# Design review: a minibinder for a *Rhizophagus clarus* sugar O-acetyltransferase

The target is a sugar O-acetyltransferase from *Rhizophagus clarus*, possibly a single domain of it. The site consists mostly of loops, mixing hydrophobic patches with polar and basic residues.

Target sequence: MSEEKGNTLSEKEKALAGLPYLASSEELINERFKAKEILYKYNNSKPGRVNSEEDRERDNMIRKLLGSVGKNVKVKPPFYCDYGYNIHVGDYYNPILKSRRSFPIKIGNDVWIGGGAIICPGVTIGDGVTVGAGSVVTKDIPPYVVVAGNPAKIIKYLERKKKEL

Starting binder, 75 residues: DISDETYEPVDKSDGIAFVVVAKLEDNYYAIVVKTKSGDVFMLPSKLIDAKDGKLTLKIVDDGNEEEVVLEKAKN

Predicted complex (target, then binder):
């Protein structure tokens, strides 16, 4: 039940609404810990073929992590965020047109998504992208950039890091 | 490009923080709404008209035929 009259929002509720909030609150410390636990398992999980049990487990972990995830979303590890509960990754699905239309969201490896971000249907996020907190991504993002804003725009080009073997 | 702007509904804007549109294909767009309470909704639509900073979109979601008029949000 939502509080309506005169009561203050919790720090989690403030963060969901885009209001100033205290990151040191126990509620948000717990949310960061939940995200860390899931991300550790996800980023160390076994890869699998499409529709394998391993693939479904990865998908389940992403769905537990994020606030909402559309039906047709692919994420490549490693993936990073401080808070997952307020990140929304949607795809479009219309039951009347379902057999003919799919607008998948693809998120490359080494992507960091800041809290409160919204990834719109049909978007591909390239490898090594950082999405700033509260950003709304309405278009594809090339790899190795930082985007921020609503709608998100590229604010920085990153140097591609050498992979370690 | 209409995906480069934020919008607000011309009518019934209470409780809406912002609206954006994301292109799906052809003249179909996802209307993405964030409420002031933090909820996010995504609605499939067909773009009917875009001029003078206003968008008219027809919802194409299961039995919903409503038209929505959006105007560019002021920064």
């Amino acid at each position: 039940m939502s509080e309506e009259k005169g009561n203050t929002l919790s720090e989690k509720e403030k963060a969901l609404a885009g209001l100033p909030y205290l990151a040191s609150s126990e509620e948000l410390i717990n949310e960061r810990f939940k995200a860390k636990e899931i991300l550790y398992k996800y980023n160390n999980s076994k890869p699998g073929r499409v529709n394998s049990e391993e693939d479904r487990e990865r998908d389940n972990m992403i769905r537990k992590l994020l606030g909402s995830v559309g039906k047709n979303v692919k994420v490549k590890p490693p993936f990073y965020c401080d808070y997952g509960y307020n990140i929304h990754v949607g795809d479009y699905y219309n039951p009347i047109l379902k057999s003919r239309r799919s607008f998948p969201i693809k998120i490359g490896n080494d992507v960091w998504i800041g809290g409160g971000a919204i990834i719109c249907p049909g978007v591909t996020i390239g490898d090594g992208v950082t999405v700033g907190a509260g950003s709304v991504v309405t278009k594809d993002i090339p790899p190795y950039v930082v985007v921020a804003g609503n709608p998100a725009k590229i604010i920085k080009y990153l140097e591609r890091k050498k992979k370690e073997l | 490009d209409i995906s480069d702007e934020t919008y607000e509904p011309v009518d019934k804007s209470d409780g809406i923080a912002f609206v954006v549109v994301a292109k799906l294909e052809d003249n179909y767009y996802a209307i993405v709404v964030k409420t002031k309470s933090g909820d996010v909704f995504m609605l499939p639509s067909k773009l009917i008209d875009a001029k003078d900073g206003k968008l008219t979109l027809k919802i194409v979601d299961d039995g919903n035929e409503e038209e929505v008029v959006l105007e560019k949000a002021k920064n």

All structures and binding outcomes here are computed, not measured. Each variant is compared with the reference, the best design so far. Mutations are always in the binder.

## 1. Glutamate in place of Tyr28

Relative to the reference, this variant is predicted to bind about the same. Tyr28, on the third strand, has no steady target contact, whereas glutamate forms a salt bridge with target Arg101. Losses elsewhere may offset this: binder Phe18 and Lys34 leave target Ile118, and binder Glu25 leaves target Phe103. The starting design remains the reference.

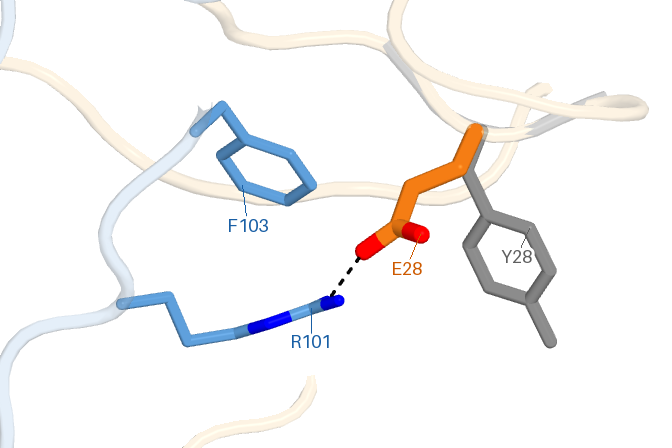
Glutamate in place of Tyr28 near target Arg101 and Phe103, with the old side chain gray, the new one orange and target residues blue. These views use one predicted model apiece and draw its polar contacts as dashes; the discussion ignores those that don't recur across predictions.

## 2. Glycine in place of Leu24

In the prediction, glycine seems to diminish affinity sharply. Leu24, on the second strand, rests against target Phe103 and Pro121, and the variant has no reliable docked structure. Removing the side chain likely empties a hydrophobic contact and loosens the strand. Leucine stays.

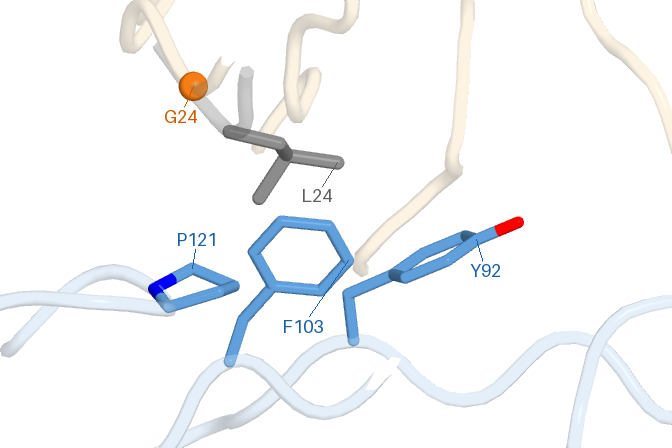
Glycine in place of Leu24, overlaid on the earlier pose beside target Tyr92, Phe103 and Pro121.

## 3. Tryptophan in place of Val20

Engineered into the reference, this mutation is predicted to loosen binding greatly. Val20, also on the second strand, sits against target Val136 and Thr138. With tryptophan the binder's placement becomes uncertain, perhaps because a space suited to valine cannot take an indole ring. The mutation is dropped.

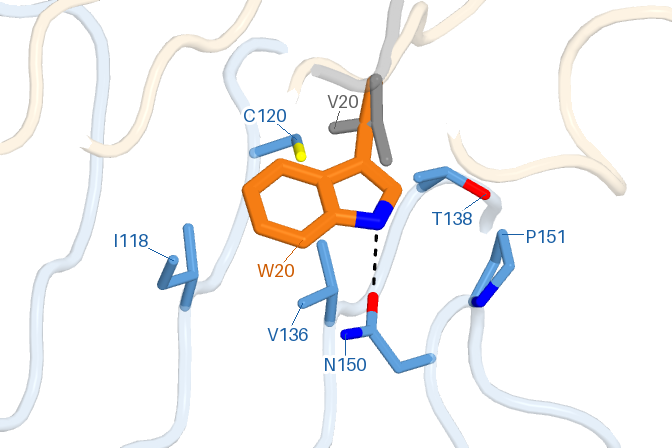
Tryptophan in place of Val20 among target Val136, Thr138, Asn150 and Pro151.

## 4. Tyrosine in place of Asp4, aspartate in place of Lys34

Note: this pair is expected to weaken the complex severely. In the reference, loop residue Asp4 forms a salt bridge with target Lys139, and third-strand Lys34 lies against target Ile118. Tyrosine removes the charge, while aspartate puts a short, charged group near a hydrophobic surface. Either could explain the lack of a dependable pose, and neither is kept.

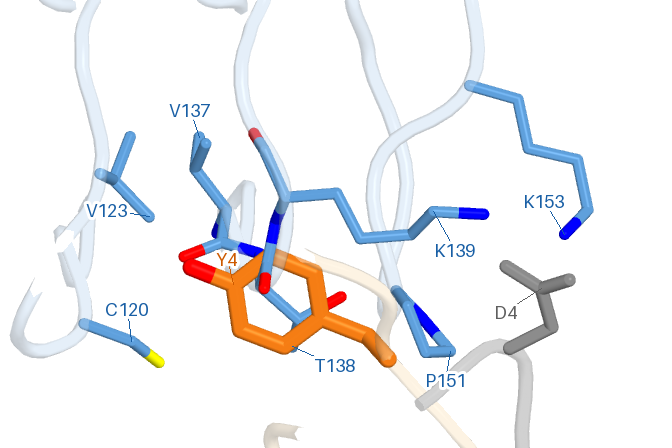
Tyrosine in place of Asp4, overlaid on the earlier pose near target Thr138, Lys139 and Lys153.

## 5. Isoleucine in place of Ala22, asparagine in place of Lys23

This variant is predicted to bind far worse than the reference. On the second strand, Ala22 fits against target Cys120 and Thr138, while Lys23 only grazes target Pro121. No convincing complex emerges. Isoleucine may crowd the interface, or asparagine may destabilize the strand, and the two effects cannot be separated. Both are discarded.

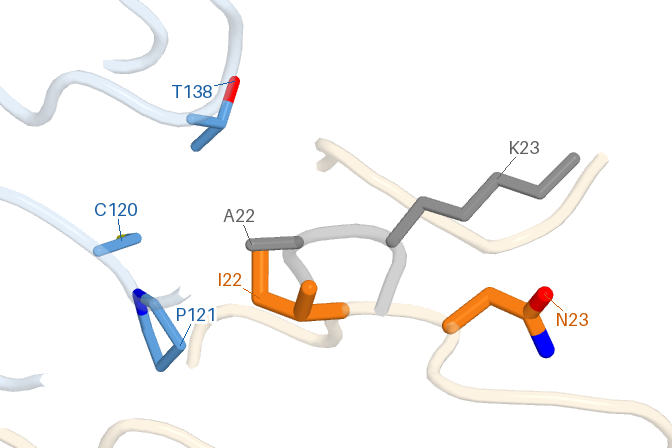
Isoleucine in place of Ala22 and asparagine in place of Lys23, with target Cys120, Pro121 and Thr138.

## 6. Glutamate in place of Asn64

Glutamate seems to leave predicted affinity intact. Neither side chain at this sixth-strand position holds a target contact, which likely explains the tolerance. Binder Val60 picks up target Ile96 without evident benefit, and the reference stands.

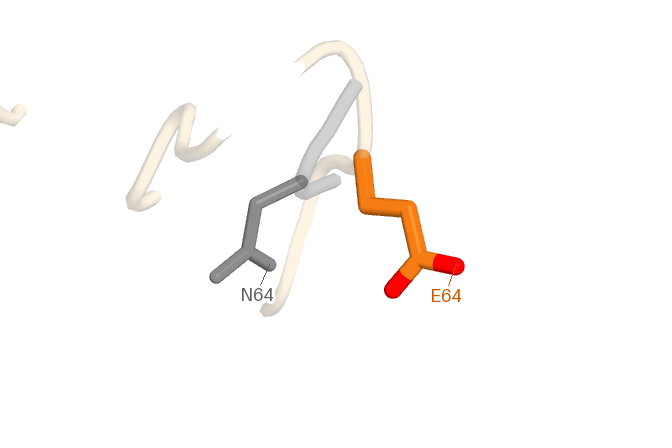
Glutamate in place of Asn64, with no target residue close enough to draw.

## 7. Tyrosine in place of Thr6

Introduced into the reference, this mutation loosens modelled binding considerably. Thr6, in the N-terminal loop, touches target Asn150 and Pro151, but tyrosine retains only Pro151. The rigid ring may fit this surface poorly, and a new backbone hydrogen bond from binder Asp4 to target Lys153 does not compensate. Tyrosine is not adopted.

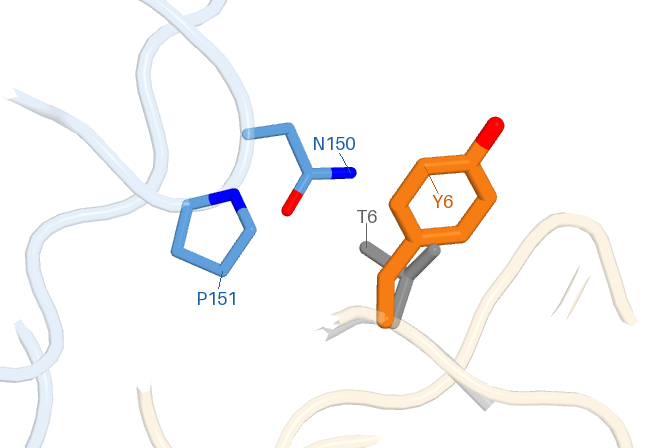
Tyrosine in place of Thr6 beside target Asn150 and Pro151.

## 8. Aspartate in place of Glu25, arginine in place of Lys36

These mutations are expected to leave the complex about as stable as before. On the second strand, the shorter aspartate keeps the salt bridge from position 25 to target Arg101 but gives up target Phe103. Loop position 36 merely brushes target Ala17 with either side chain. Both changes preserve charge, which may explain the tolerance, and neither is carried forward.

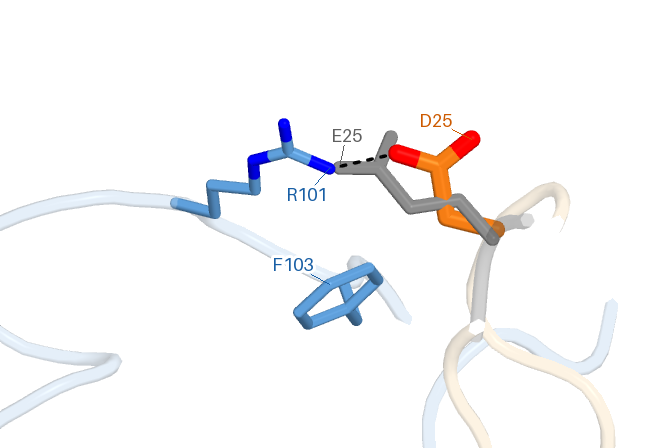
Aspartate in place of Glu25 with target Arg101 and Phe103.

## 9. Tryptophan in place of Glu5, alanine in place of Pro44

Relative to the reference, this variant is predicted to bind better. Pro44, on the fourth strand, hardly reaches target Tyr92 and Asn94. Alanine nestles against both, adds target Leu97, and forms a backbone-to-backbone hydrogen bond with target Tyr93. Unlike proline it has an amide hydrogen, which plausibly helps the strand pair with the target. Loop position 5 only skims target Pro151 before and after.

Elsewhere, binder Thr6 trades its packing for a hydrogen bond to the backbone of target Asn150. Binder Asp4 gains a backbone hydrogen bond to target Lys153, Val20 gains target Pro151, and Phe18 loses target Ile118. Neither mutation is tested alone, so the gain belongs to the pair. This variant becomes the reference.

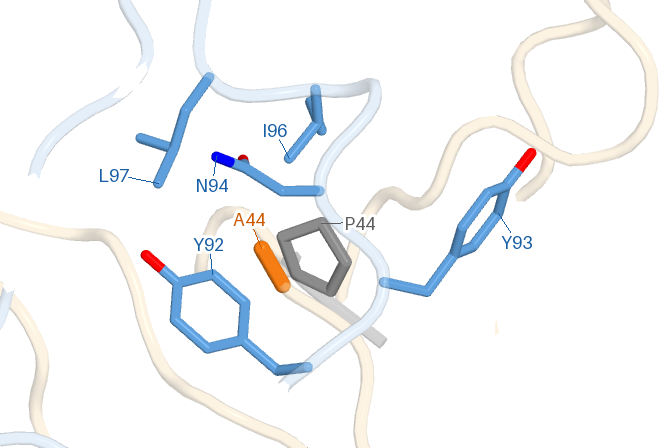
Alanine in place of Pro44 with target Tyr92, Tyr93, Asn94 and Leu97.

## 10. Valine in place of Leu24, aspartate in place of Glu25

Together these seem to diminish predicted affinity. Valine still meets target Phe103 and Pro121, and aspartate keeps the salt bridge to target Arg101 and contact with Phe103. However, binder Met42 loses its backbone hydrogen bond to target Tyr93, and Leu43 loses contact with that residue. The shorter side chains may shift how the sheet sits, despite some new packing elsewhere. The pair is set aside.

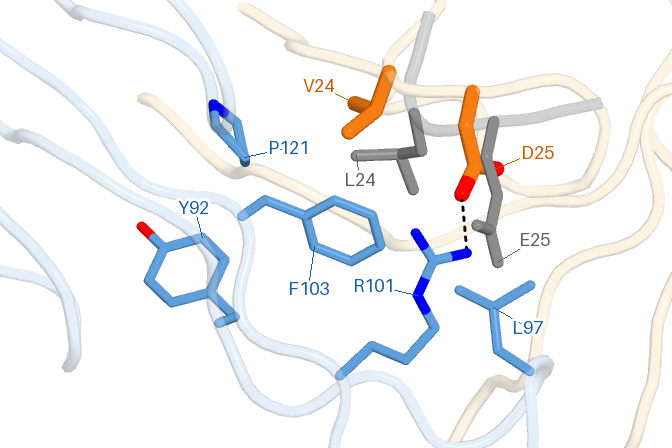
Valine in place of Leu24 and aspartate in place of Glu25, near target Arg101, Phe103 and Pro121.

## 11. Proline in place of Glu25

Built into the reference, this mutation is computed to loosen binding markedly. Proline keeps contact with target Phe103 but cannot form the salt bridge to Arg101. It may also distort the strand, since more distant contacts disappear, including the backbone bond between binder Ala44 and target Tyr93. Glutamate stays.

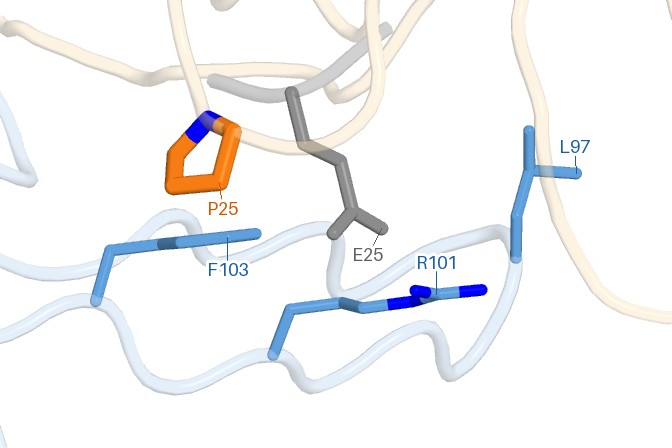
Proline in place of Glu25 with target Leu97, Arg101 and Phe103.

## 12. Aspartate in place of Ser3

Note: aspartate is expected to weaken the complex. Ser3 makes a backbone hydrogen bond to target Thr138, whereas aspartate holds no lasting contact. Binder Asp4 gains a salt bridge to target Lys153, but Asp1 loses its bridge to target Lys139 and Val20 leaves Thr138. The extra negative charge may rearrange an already acidic loop. Serine is retained.

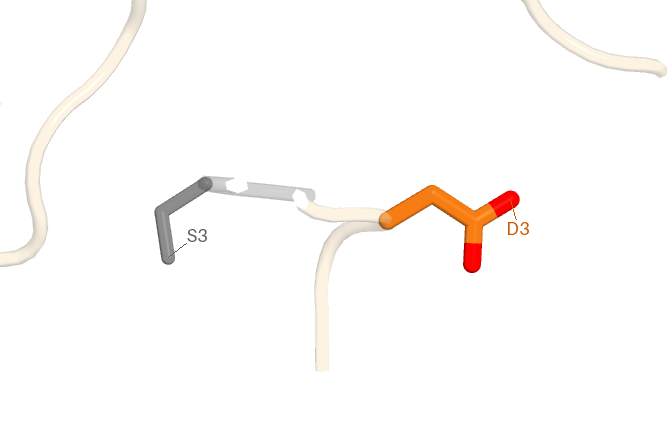
Aspartate in place of Ser3, with the old binder overlaid on the new pose and no target residue close enough to draw.

## 13. Serine in place of Lys34

Against the reference, this variant is predicted to bind much worse, and it cannot be placed reliably on the target. Lys34 now makes only glancing contact with target Leu16, Gly116 and Ile118, so contacts do not explain the size of the loss. With both serine and the earlier aspartate, the missing length or positive charge may matter. Lysine stays.

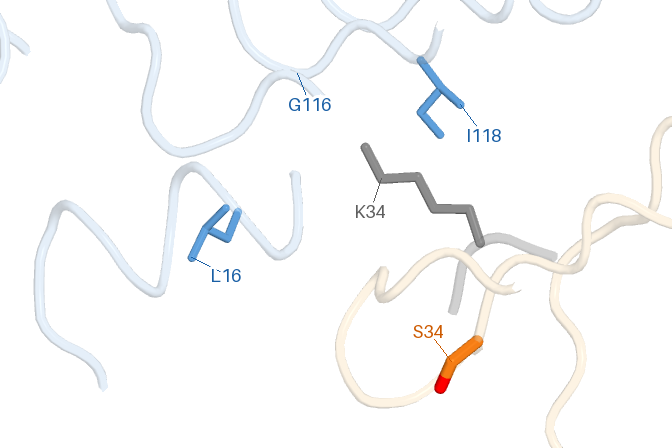
Serine in place of Lys34, overlaid on the earlier pose near target Leu16, Gly116 and Ile118.

## 14. Methionine in place of Thr6

Methionine seems to enhance modelled affinity. It replaces threonine's hydrogen bond to the backbone of target Asn150 with packing against that residue. Binder Asp4 gains a salt bridge to target Lys153, Val32 reaches target Val136, and Met42 reaches target Cys120. A flexible, unbranched side chain may settle where tyrosine's ring could not, although tyrosine was tried on an earlier reference. This variant becomes the reference.

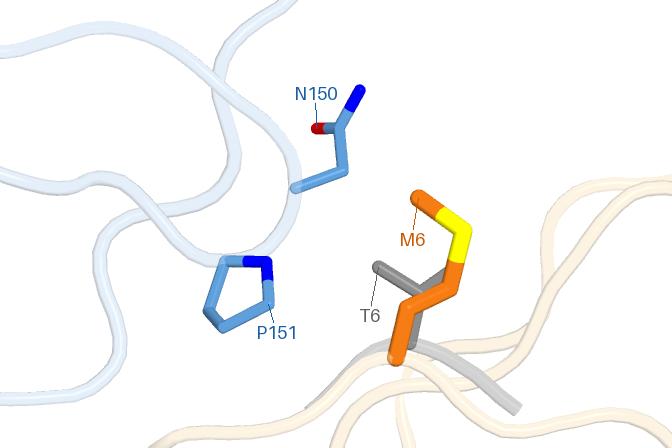
Methionine in place of Thr6 beside target Asn150 and Pro151.

## 15. Proline in place of Leu24, asparagine in place of Ser45

Engineered into the reference, these mutations loosen predicted binding drastically, leaving no trustworthy pose. Leu24 covers target Phe103 and Pro121, while fourth-strand Ser45 scarcely meets target Ile96. Proline could disrupt both the packing and the strand, in line with the other replacements of Leu24, but asparagine may contribute. Neither is kept.

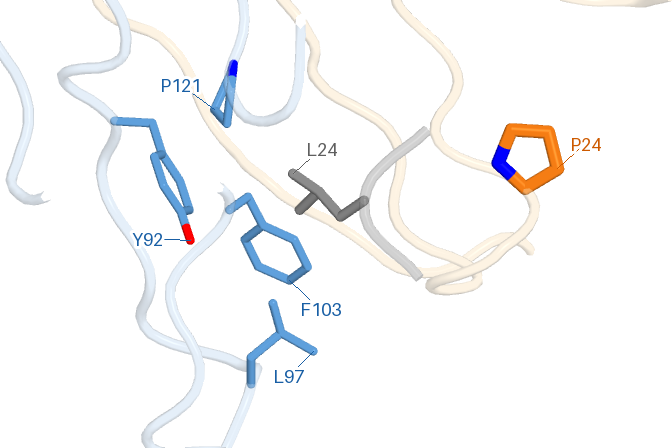
Proline in place of Leu24, overlaid on the earlier pose near target Tyr92, Leu97, Phe103 and Pro121.

## 16. Tyrosine in place of Phe18, aspartate in place of Glu25

This pair is expected to weaken the complex substantially. Second-strand Tyr18 keeps phenylalanine's contacts with target Val136 and Asn150, but binder Met6 and Val20 both lose Asn150. Aspartate touches target Phe103 yet, unlike in earlier variants, misses the salt bridge to Arg101. The added hydroxyl, the shorter acid, or both may be responsible. The reference is unchanged.

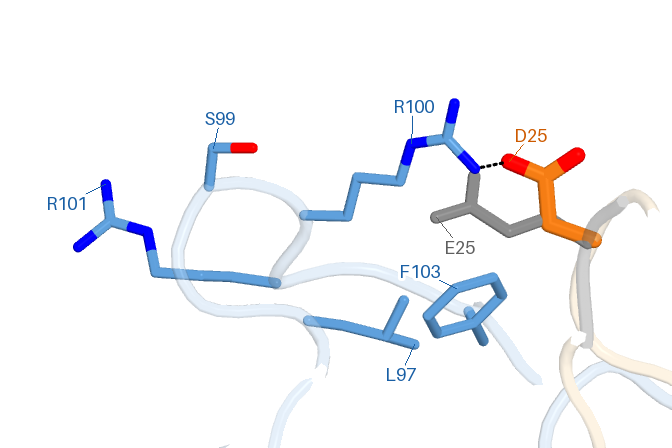
Aspartate in place of Glu25 near target Leu97, Arg101 and Phe103.

## 17. Lysine in place of Val20, valine in place of Lys58

Relative to the reference, this variant is predicted to bind far worse. Val20 is now surrounded by target Val136, Thr138, Asn150 and Pro151, and fifth-strand Lys58 lies along target Ile96. The variant's docking is unresolved. Like tryptophan, lysine may be too large at position 20, and it could bury a charge, though the change at 58 may also count. Both are dropped.

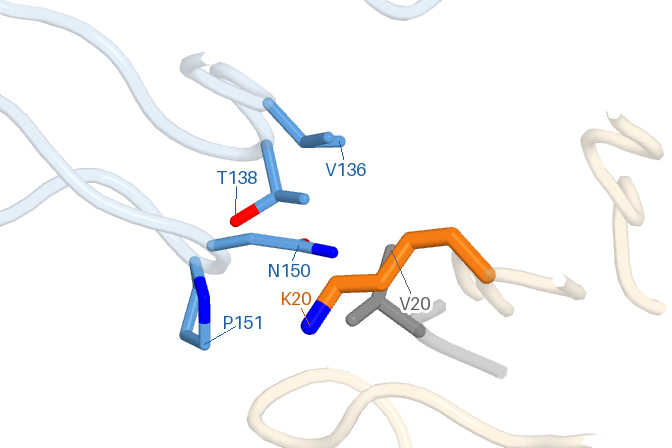
Lysine in place of Val20 among target Val136, Thr138, Asn150 and Pro151.

## The best design

Variant 14 is the best overall, with a confidently modelled interface and better predicted binding than the start. It carries tryptophan in place of Glu5, methionine in place of Thr6 and alanine in place of Pro44.

Final sequence: DISDWMYEPVDKSDGIAFVVVAKLEDNYYAIVVKTKSGDVFMLASKLIDAKDGKLTLKIVDDGNEEEVVLEKAKN

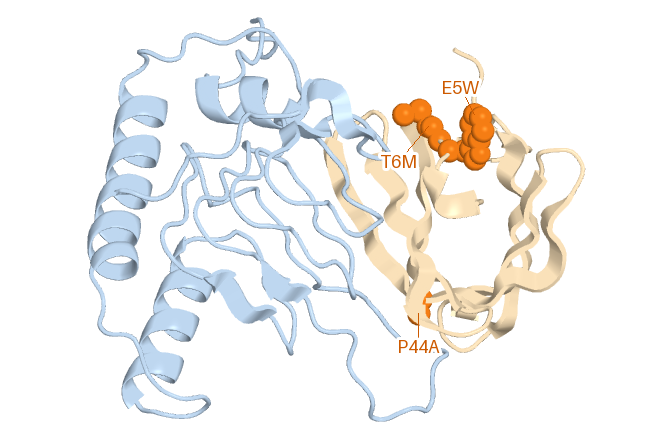
The whole final complex, with the target pale blue, the binder pale orange and the side chains that differ from the start as orange spheres.

## What this target wants

The predictions favor a closely fitted hydrophobic second strand. In the binder, that means Phe18 and compact Val20 by target Val136 and Asn150, small Ala22 by target Cys120 and Thr138, and Leu24 across target Phe103 and Pro121. An acid at binder position 25 should reach target Arg101, which glutamate does more consistently than aspartate.

They also favor backbone pairing of binder Met42 and Ala44 with target Tyr93, with Ala44 tested only alongside Trp5. In the binder's N-terminal loop, Asp1 and Asp4 meet target Lys139, Asp4 also meets Lys153, Ser3 holds Thr138, and flexible Met6 lies against Asn150. Binder Lys34 is worth keeping despite its sparse contacts.

In the binder, the predictions argue against large side chains at 20, shortening Leu24, proline in the second strand, tyrosine at 6 and aspartate at 3. Positions 28, 36 and 64 appear to tolerate the changes tried, but an extra salt bridge alone does not ensure better predicted binding.